# Substitutions at the interface between a nanobody and TusB

The starting design was a 120-residue nanobody positioned against a helix and a neighbouring strand of its target, the archaeal sulfurtransferase complex subunit TusB.

Target sequence: MSTLFVIGRPLETETVLATMEGLVAKGEEVHVIFVQGGVVNAADEKLMRRMSFASSLSCLDADAEVIDGVKRVDYLGWVRLIEECEKMVSWT

Starting binder sequence: EVQLAESGGGLVEPGGSLRLSCAASGRTSSIYYMGWGRQAPGKQRELVATIMGEVLTVYVDSVKGRFTISRDNAKNTVYLQMNSLKPEDTAVYYCNAYDEVEEGIYERSWGQGTQVTVSS

Predicted starting complex, target first:
Amino acid sequence: MSTLFVIGRPLETETVLATMEGLVAKGEEVHVIFVQGGVVNAADEKLMRRMSFASSLSCLDADAEVIDGVKRVDYLGWVRLIEECEKMVSWT
Amino acid sequence: EVQLAESGGGLVEPGGSLRLSCAASGRTSSIYYMGWGRQAPGKQRELVATIMGEVLTVYVDSVKGRFTISRDNAKNTVYLQMNSLKPEDTAVYYCNAYDEVEEGIYERSWGQGTQVTVSS
Repeated sequence: MSTLFVIGRPLETETVLATMEGLVAKGEEVHVIFVQGGVVNAADEKLMRRMSFASSLSCLDADAEVIDGVKRVDYLGWVRLIEECEKMVSWT
Repeated sequence: EVQLAESGGGLVEPGGSLRLSCAASGRTSSIYYMGWGRQAPGKQRELVATIMGEVLTVYVDSVKGRFTISRDNAKNTVYLQMNSLKPEDTAVYYCNAYDEVEEGIYERSWGQGTQVTVSS
């Protein structure tokens, strides 16, 4: 089972992170893409280290400053992530 | 739950055209994402084209300028117009869609596939 989390706002609570970790603990893959207002998360070094459990971390913004380990993607990259996953969760 | 049915496949000569259809039925009120993939014999399934919402379309490079994806919301149907077909386009073409099953949670459904064969 693979789930894509689409994060459109700053991550300020543990709730969604705990959900992601719960899926990983069950042996599922978690992929994360930051979009819109959520792109700020990709520049937060502490948060990105906190999210190292994810199979991938991506940012939908070609010009964003991102921490090492976060991949900048365009719309084709987003669609490829969508196609790789079986489930999608929107946090916007 | 959404069910998807592809149609429009067939045998065509190189340079020819086909139009694939994918009709969605069941609980279709919140289909966000519809798209086409294809799988050639001995290869992995690959992305072909996607439409998100009404207007955001994405194509892989190998089909750009030749294929056009479109959507008729009144019929809950997505189309793939395939022009200038080449032998390397030969594959089973699969429709897929994401449907909102709970607030903010989407699950993917696949169709059964329709065969496209491009050969002399």

All structures and binding outcomes were predictions, with no experiment behind them. Residues are numbered sequentially along each chain, not by an antibody scheme.

The binder's Tyr33 in CDR1, framework Leu47, and Thr50, Met52, Leu56 and Val58 in CDR2 covered the target helix from Tyr75 to Glu83. In CDR3, Tyr98 and Arg108 hydrogen-bonded to the backbone where that helix ended, while Gly104 and Tyr106 paired with the backbone of target Ser90 and Met88. Binder Tyr32 also lay against Met88. Each variant was compared with its parent, the best design up to that point.

## Ile56 and Trp98

With isoleucine in place of Leu56 and tryptophan in place of Tyr98, the binder was predicted to bind TusB more readily. Ile56 kept the contact with target Tyr75. Trp98 lay against target Ile82, Glu86, Lys87 and Met88, as tyrosine had, but gave up hydrogen bonds to the backbone of Ile82 and Cys85. Binder Arg108 also lost its backbone bond to target Glu86.

The broader ring may have repaid these losses through better packing, although neither substitution was tested alone. Both were carried forward.

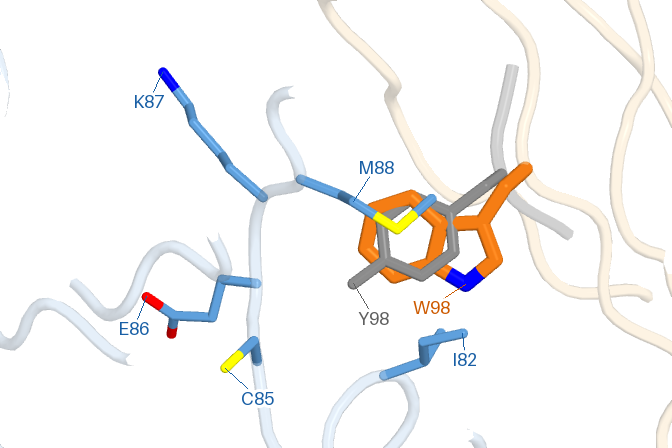
Tryptophan (orange, new) in place of Tyr98 (gray, old), with target Ile82, Cys85, Glu86, Lys87 and Met88 in blue. Each close-up shows one of several predicted models, with close polar atoms joined by dashes; the description keeps to bonds found in a majority of the models.

## Phe105 and Phe106

Phenylalanine in place of both Ile105 and Tyr106 seemed neutral for predicted binding. Phe105 rested on target Val89, which isoleucine had only grazed. Phe106 preserved the backbone bond and side-chain contact with target Met88, suggesting that the tyrosine hydroxyl mattered little here. The parent was retained.

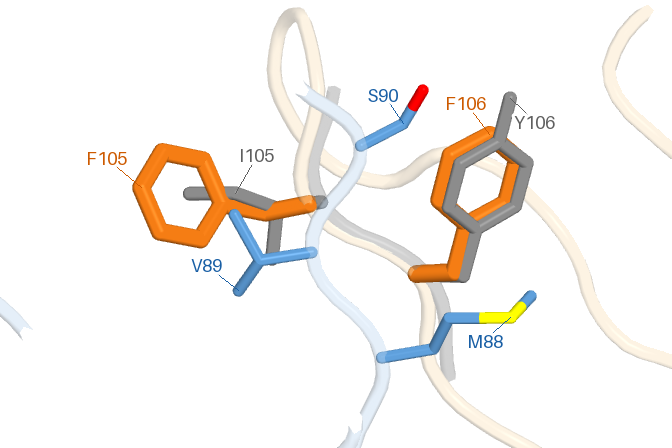
Phenylalanine in place of Ile105 and Tyr106, beside target Met88, Val89 and Ser90.

## Arg98 and Val104

There was reason to expect that arginine in place of Trp98, with valine in place of Gly104, made binding weaker. Arg98 hydrogen-bonded to the backbone of target Ile82, Cys85 and Glu86, but of tryptophan's packing partners it kept only Ile82. Val104 preserved the backbone bond to target Ser90. The new polar contacts, including a salt bridge from binder Glu107 to target Lys87, apparently could not replace the ring. Neither substitution was kept.

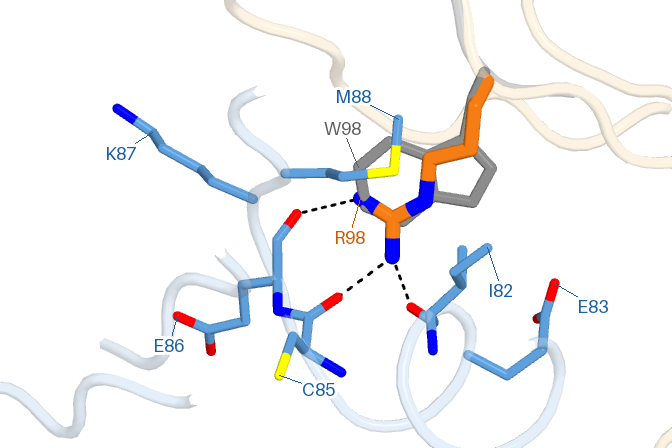
Arginine in place of Trp98, with target Ile82, Cys85, Glu86, Lys87 and Met88.

## Asp98 and Phe106

With aspartate in place of Trp98 and phenylalanine in place of Tyr106, the binder's hold was predicted to loosen greatly. No reliable complex emerged, so contacts could not be compared. Since Phe106 had been tolerated earlier, suspicion fell on the short, charged aspartate, a poor replacement for a ring lying against target Ile82 and Met88. The parent stood.

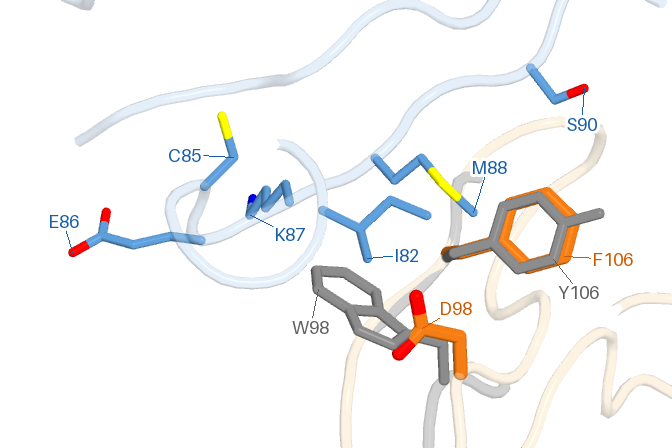
Aspartate in place of Trp98 and phenylalanine in place of Tyr106, with target Ile82, Glu86, Lys87 and Met88.

## Trp33 and Ile106

Upon introducing tryptophan in place of Tyr33 and isoleucine in place of Tyr106, the complex was predicted to form less readily. Tyr33 had touched target Val79 and Ile82 and hydrogen-bonded to Glu83, whereas Trp33 met Trp78, Ile82 and Met88. Ile106 retained both interactions with target Met88. Extra bulk at 33 or loss of the ring at 106 could have been responsible, and both substitutions were dropped.

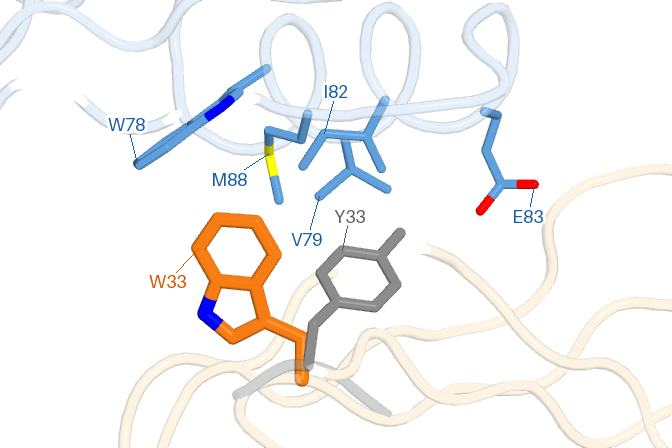
Tryptophan in place of Tyr33, among target Trp78, Val79, Ile82, Glu83 and Met88.

## Ser33 and Pro106

Carrying serine in place of Tyr33 and proline in place of Tyr106, the binder was expected to bind far less readily. Its placement on the target was uncertain. Proline lacks an amide hydrogen and restricts the backbone, so it plausibly disrupted the pairing with target Met88, though serine's share was unknown. The parent was unchanged.

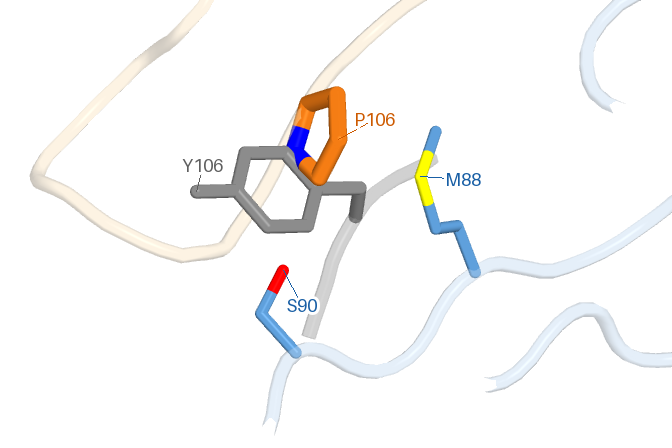
Proline in place of Tyr106, with target Met88 and Ser90.

## Ala52 and Asp106

Alanine in place of Met52, with aspartate in place of Tyr106, seemed to hurt predicted binding severely. Alanine lost methionine's contact with target Trp78, and binder Tyr33 let go of target Val79 and Glu83. Asp106 kept its backbone bond but set a charge against the nonpolar side chain of target Met88. Either substitution may have reduced hydrophobic burial, and neither was kept.

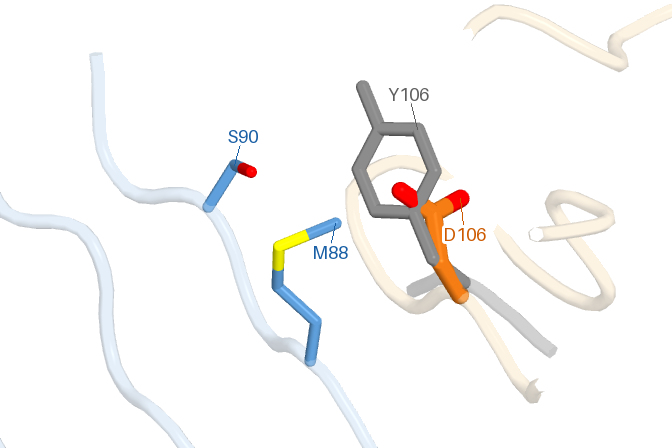
Aspartate in place of Tyr106, beside target Met88 and Ser90.

## Asp33 and Thr96

Aspartate in place of Tyr33 and threonine in place of Asn96 gave reason to expect much weaker binding. Asp33 lost tyrosine's contacts apart from a glancing one with target Ile82, while position 96 remained at the fringe of target Glu83. A carboxylate near that acidic residue and the nonpolar helix face was probably unfavorable. The variant was discarded.

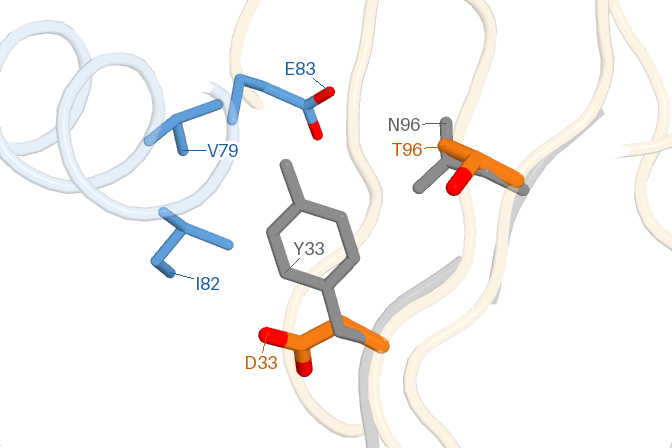
Aspartate in place of Tyr33 and threonine in place of Asn96, with target Val79, Ile82 and Glu83.

## Phe32 and Thr33

Provided phenylalanine stood in place of Tyr32 and threonine in place of Tyr33, the binder's hold was predicted to tighten. In the parent, Tyr32 had only brushed target Trp78; Phe32 settled against both Trp78 and Met88. Thr33 made no consistent contact, so the old hydrogen bond to target Glu83 was dispensable in this setting.

A smaller residue at 33 may have let the neighbouring ring seat better, but the two effects were not separated. This variant became the parent.

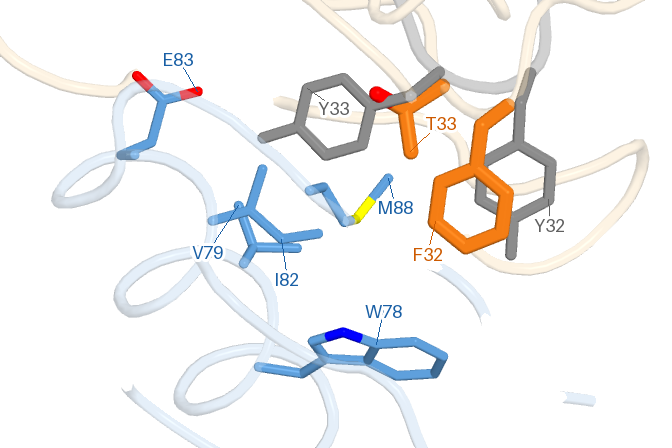
Phenylalanine in place of Tyr32 and threonine in place of Tyr33, with target Trp78, Val79, Ile82, Glu83 and Met88.

## Lys50 and Trp107

With lysine in place of Thr50 and tryptophan in place of Glu107, the modelled complex formed far less readily. Lys50 kept the contact with target Val79 and gained a salt bridge to Glu83, while binder Arg108 lost its own bridge to that residue. Trp107 touched target Met1 and Lys87 but could not reproduce glutamate's salt bridge to Lys87. The new ion pair seemed a poor exchange for those of the parent, which was retained.

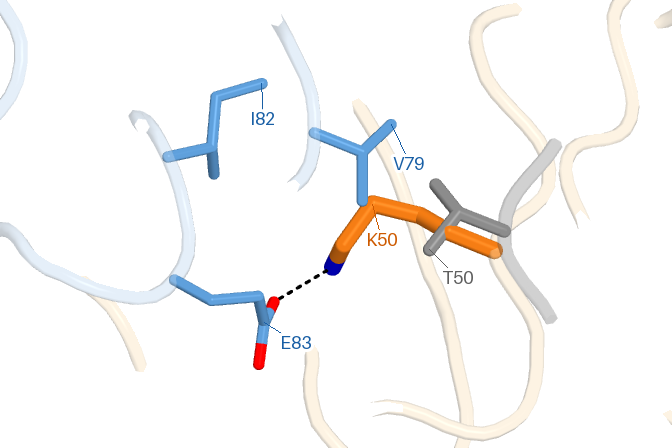
Lysine in place of Thr50, near target Val79, Ile82 and Glu83.

## Leu32 and Gly106

Given leucine in place of Phe32 and glycine in place of Tyr106, the binder was predicted to bind much less readily. There was no dependable arrangement from which to read contacts. Both substitutions removed rings that had lain against target Met88, and glycine may also have made the paired backbone too flexible. Neither was carried forward.

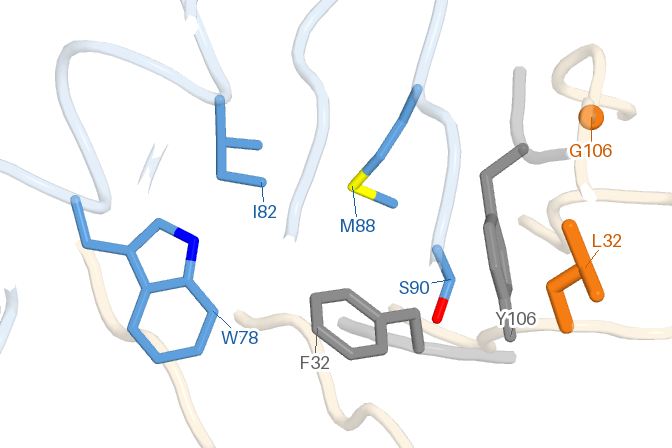
Leucine in place of Phe32 and glycine in place of Tyr106, with target Trp78, Ile82, Met88 and Ser90.

## Phe106 and Lys108

Phenylalanine in place of Tyr106, with lysine in place of Arg108, appeared to do great harm to computed binding. Phe106 again preserved the interactions with target Met88. Lys108 still hydrogen-bonded to the backbone of target Glu83 and Cys85 but lost the salt bridge to Glu83. The earlier tolerance of Phe106 pointed toward lysine, whose single amino group may have been unable to span the partners of arginine's broad guanidinium. The parent stood.

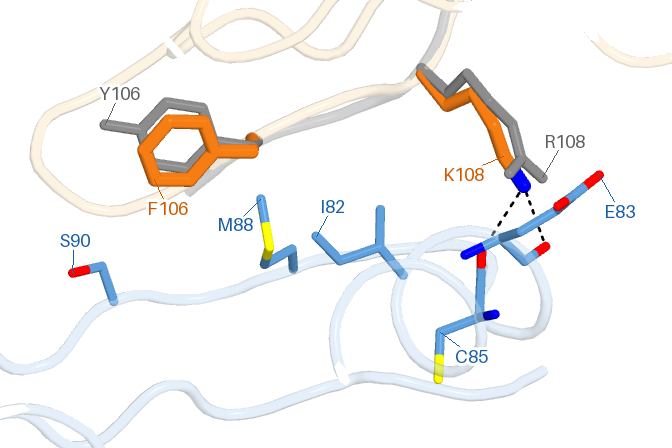
Phenylalanine in place of Tyr106 and lysine in place of Arg108, with target Glu83, Cys85 and Met88.

## Glu56 and Lys106

Much weaker binding was expected from glutamate in place of Ile56 and lysine in place of Tyr106. The new residues still met target Tyr75 and Met88, respectively, and Lys106 added a hydrogen bond to Ser90, but binder Phe32 lost contact with target Trp78. Charged groups are costly to withdraw from water, which may explain why similar contacts served so poorly. Both substitutions were dropped.

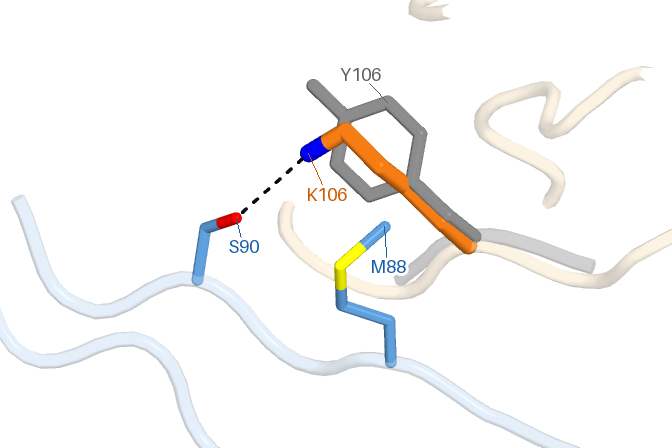
Lysine in place of Tyr106, beside target Met88 and Ser90.

## Met32 and Ile58

With methionine in place of Phe32 and isoleucine in place of Val58, the predicted hold loosened. Met32 reached target Met88 but no longer Trp78. Ile58 touched target Tyr75, Leu76 and Val79 just as valine had, and binder Met52 gained contact with Tyr75. Loss of the ring spanning Trp78 and Met88 was the likelier cause. The parent was kept.

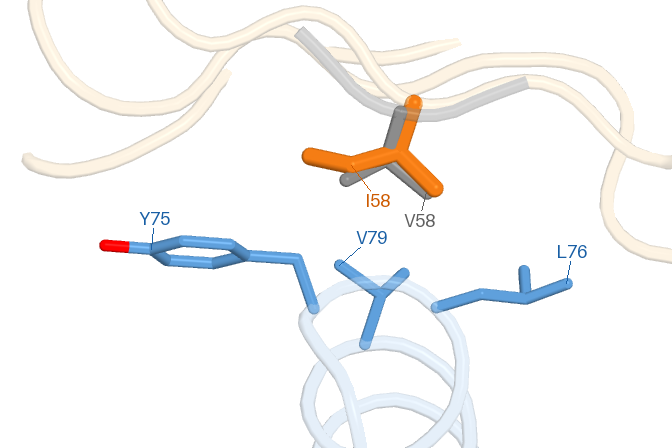
Isoleucine in place of Val58, with target Tyr75, Leu76 and Val79.

## Trp52 and Thr56

Upon introducing tryptophan in place of Met52 and threonine in place of Ile56, the complex was expected to form far less readily. Position 52 traded target Trp78 for Ile82 while keeping Val79, and Thr56 scarcely reached target Tyr75. Binder Phe32 and Thr50 also lost their respective contacts with target Trp78 and Val79, suggesting that the rigid indole disturbed the fit along the helix. The variant was set aside.

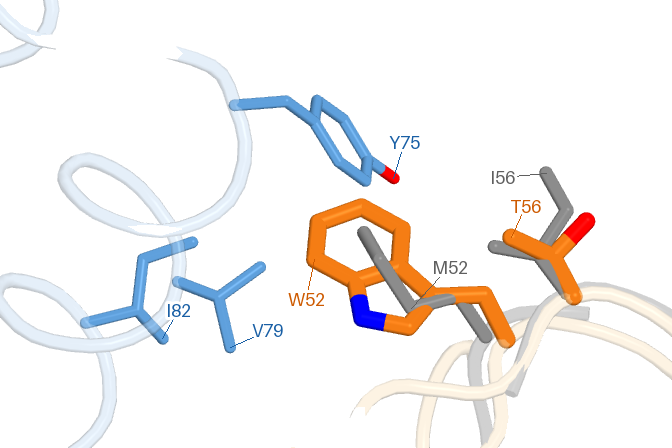
Tryptophan in place of Met52 and threonine in place of Ile56, with the old binder laid onto the new pose beside target Tyr75, Val79 and Ile82.

## Tyr32 and Leu53

Bearing tyrosine in place of Phe32 and leucine in place of Gly53, the binder was predicted to bind more readily. The restored Tyr32 kept phenylalanine's contacts with target Trp78 and Met88. Leu53 lightly touched Trp78, where glycine had made no lasting contact. Leucine might have extended the nonpolar surface or steadied CDR2, but the contacts did not clearly explain the gain. Both substitutions entered the parent.

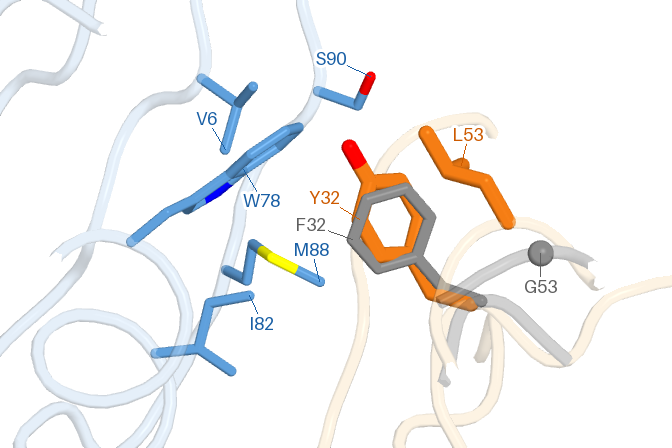
Tyrosine in place of Phe32 and leucine in place of Gly53, with target Val6, Trp78, Ile82 and Met88.

## Leu50 and Trp106

Leucine in place of Thr50, with tryptophan in place of Tyr106, seemed to hurt modelled binding badly. Contacts with target Val79 and Met88 persisted, and Trp106 added a hydrogen bond to target Ser90, while binder Arg108 lost its bond to the backbone of target Cys85. These modest changes hardly accounted for so large a decline, though the bulkier side chains may have strained the fit. Neither was kept.

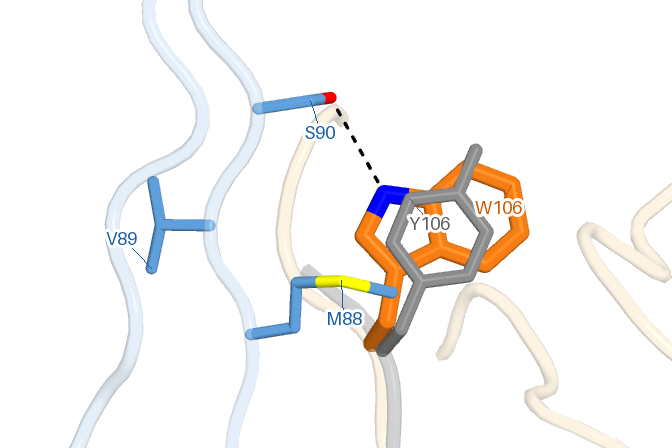
Tryptophan in place of Tyr106, beside target Met88, Val89 and Ser90.

## Phe32 and Leu106

There was reason to expect that phenylalanine in place of Tyr32 and leucine in place of Tyr106 made binding far weaker. Phe32 still met target Trp78 and Met88, Leu106 kept both interactions with Met88, and binder Ile105 gained contact with target Val89. The contacts thus left the result unexplained. Because Phe32 had served in an earlier parent, loss of the ring at 106 was the more plausible cause. The parent remained.

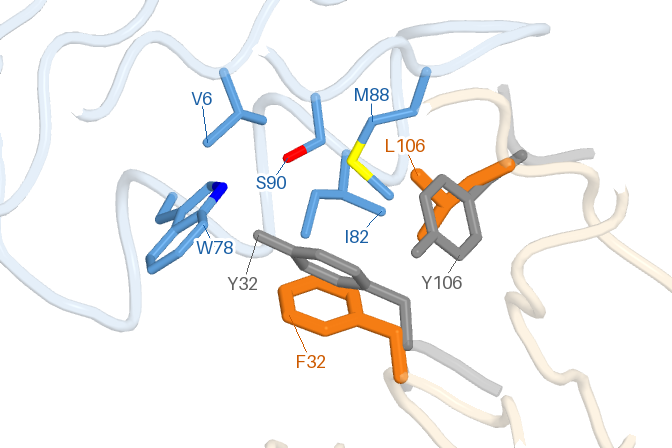
Phenylalanine in place of Tyr32 and leucine in place of Tyr106, with target Trp78, Ile82, Met88 and Ser90.

## The design with Thr33, Leu53, Ile56 and Trp98

The best design carried threonine in place of Tyr33, leucine in place of Gly53, isoleucine in place of Leu56 and tryptophan in place of Tyr98. Its interface was modelled with confidence, and its predicted binding was far better than that of the starting design.

Final binder sequence: EVQLAESGGGLVEPGGSLRLSCAASGRTSSIYTMGWGRQAPGKQRELVATIMLEVITVYVDSVKGRFTISRDNAKNTVYLQMNSLKPEDTAVYYCNAWDEVEEGIYERSWGQGTQVTVSS

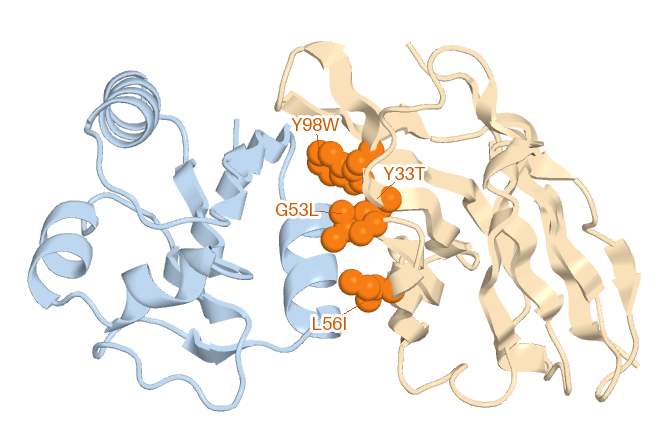
The whole final complex, with TusB in pale blue, the binder in pale orange and the side chains that differ from the start as orange spheres.

## What the predictions favored against TusB

Because substitutions came in pairs, preferences at single positions remained inferences. Along the target helix, the predictions favored moderately sized, largely nonpolar side chains: binder Leu47 and Thr50 against target Val79, Met52 across Trp78 and Val79, and Ile56 and Val58 around Tyr75. They also favored tyrosine or phenylalanine at binder position 32, spanning target Trp78 and Met88, accompanied by a small, neutral threonine at 33 and leucine at 53.

In CDR3, the favored arrangement set Trp98 against target Ile82 and Glu86 through Met88, and paired the backbone of binder positions 104 and 106 with the target strand. Tyrosine suited 106, with phenylalanine apparently tolerated. Binder Glu107 and Arg108 supplied salt bridges to target Lys87 and Glu83.

The predictions argued against charge at binder positions 33, 50, 56, 98 and 106, against much smaller or larger residues at 52, against lysine at 108, and against removing the rings at 32, 98 or 106. An added hydrogen bond or salt bridge was no assurance of better predicted binding when it came with disturbed packing or the loss of an existing polar contact.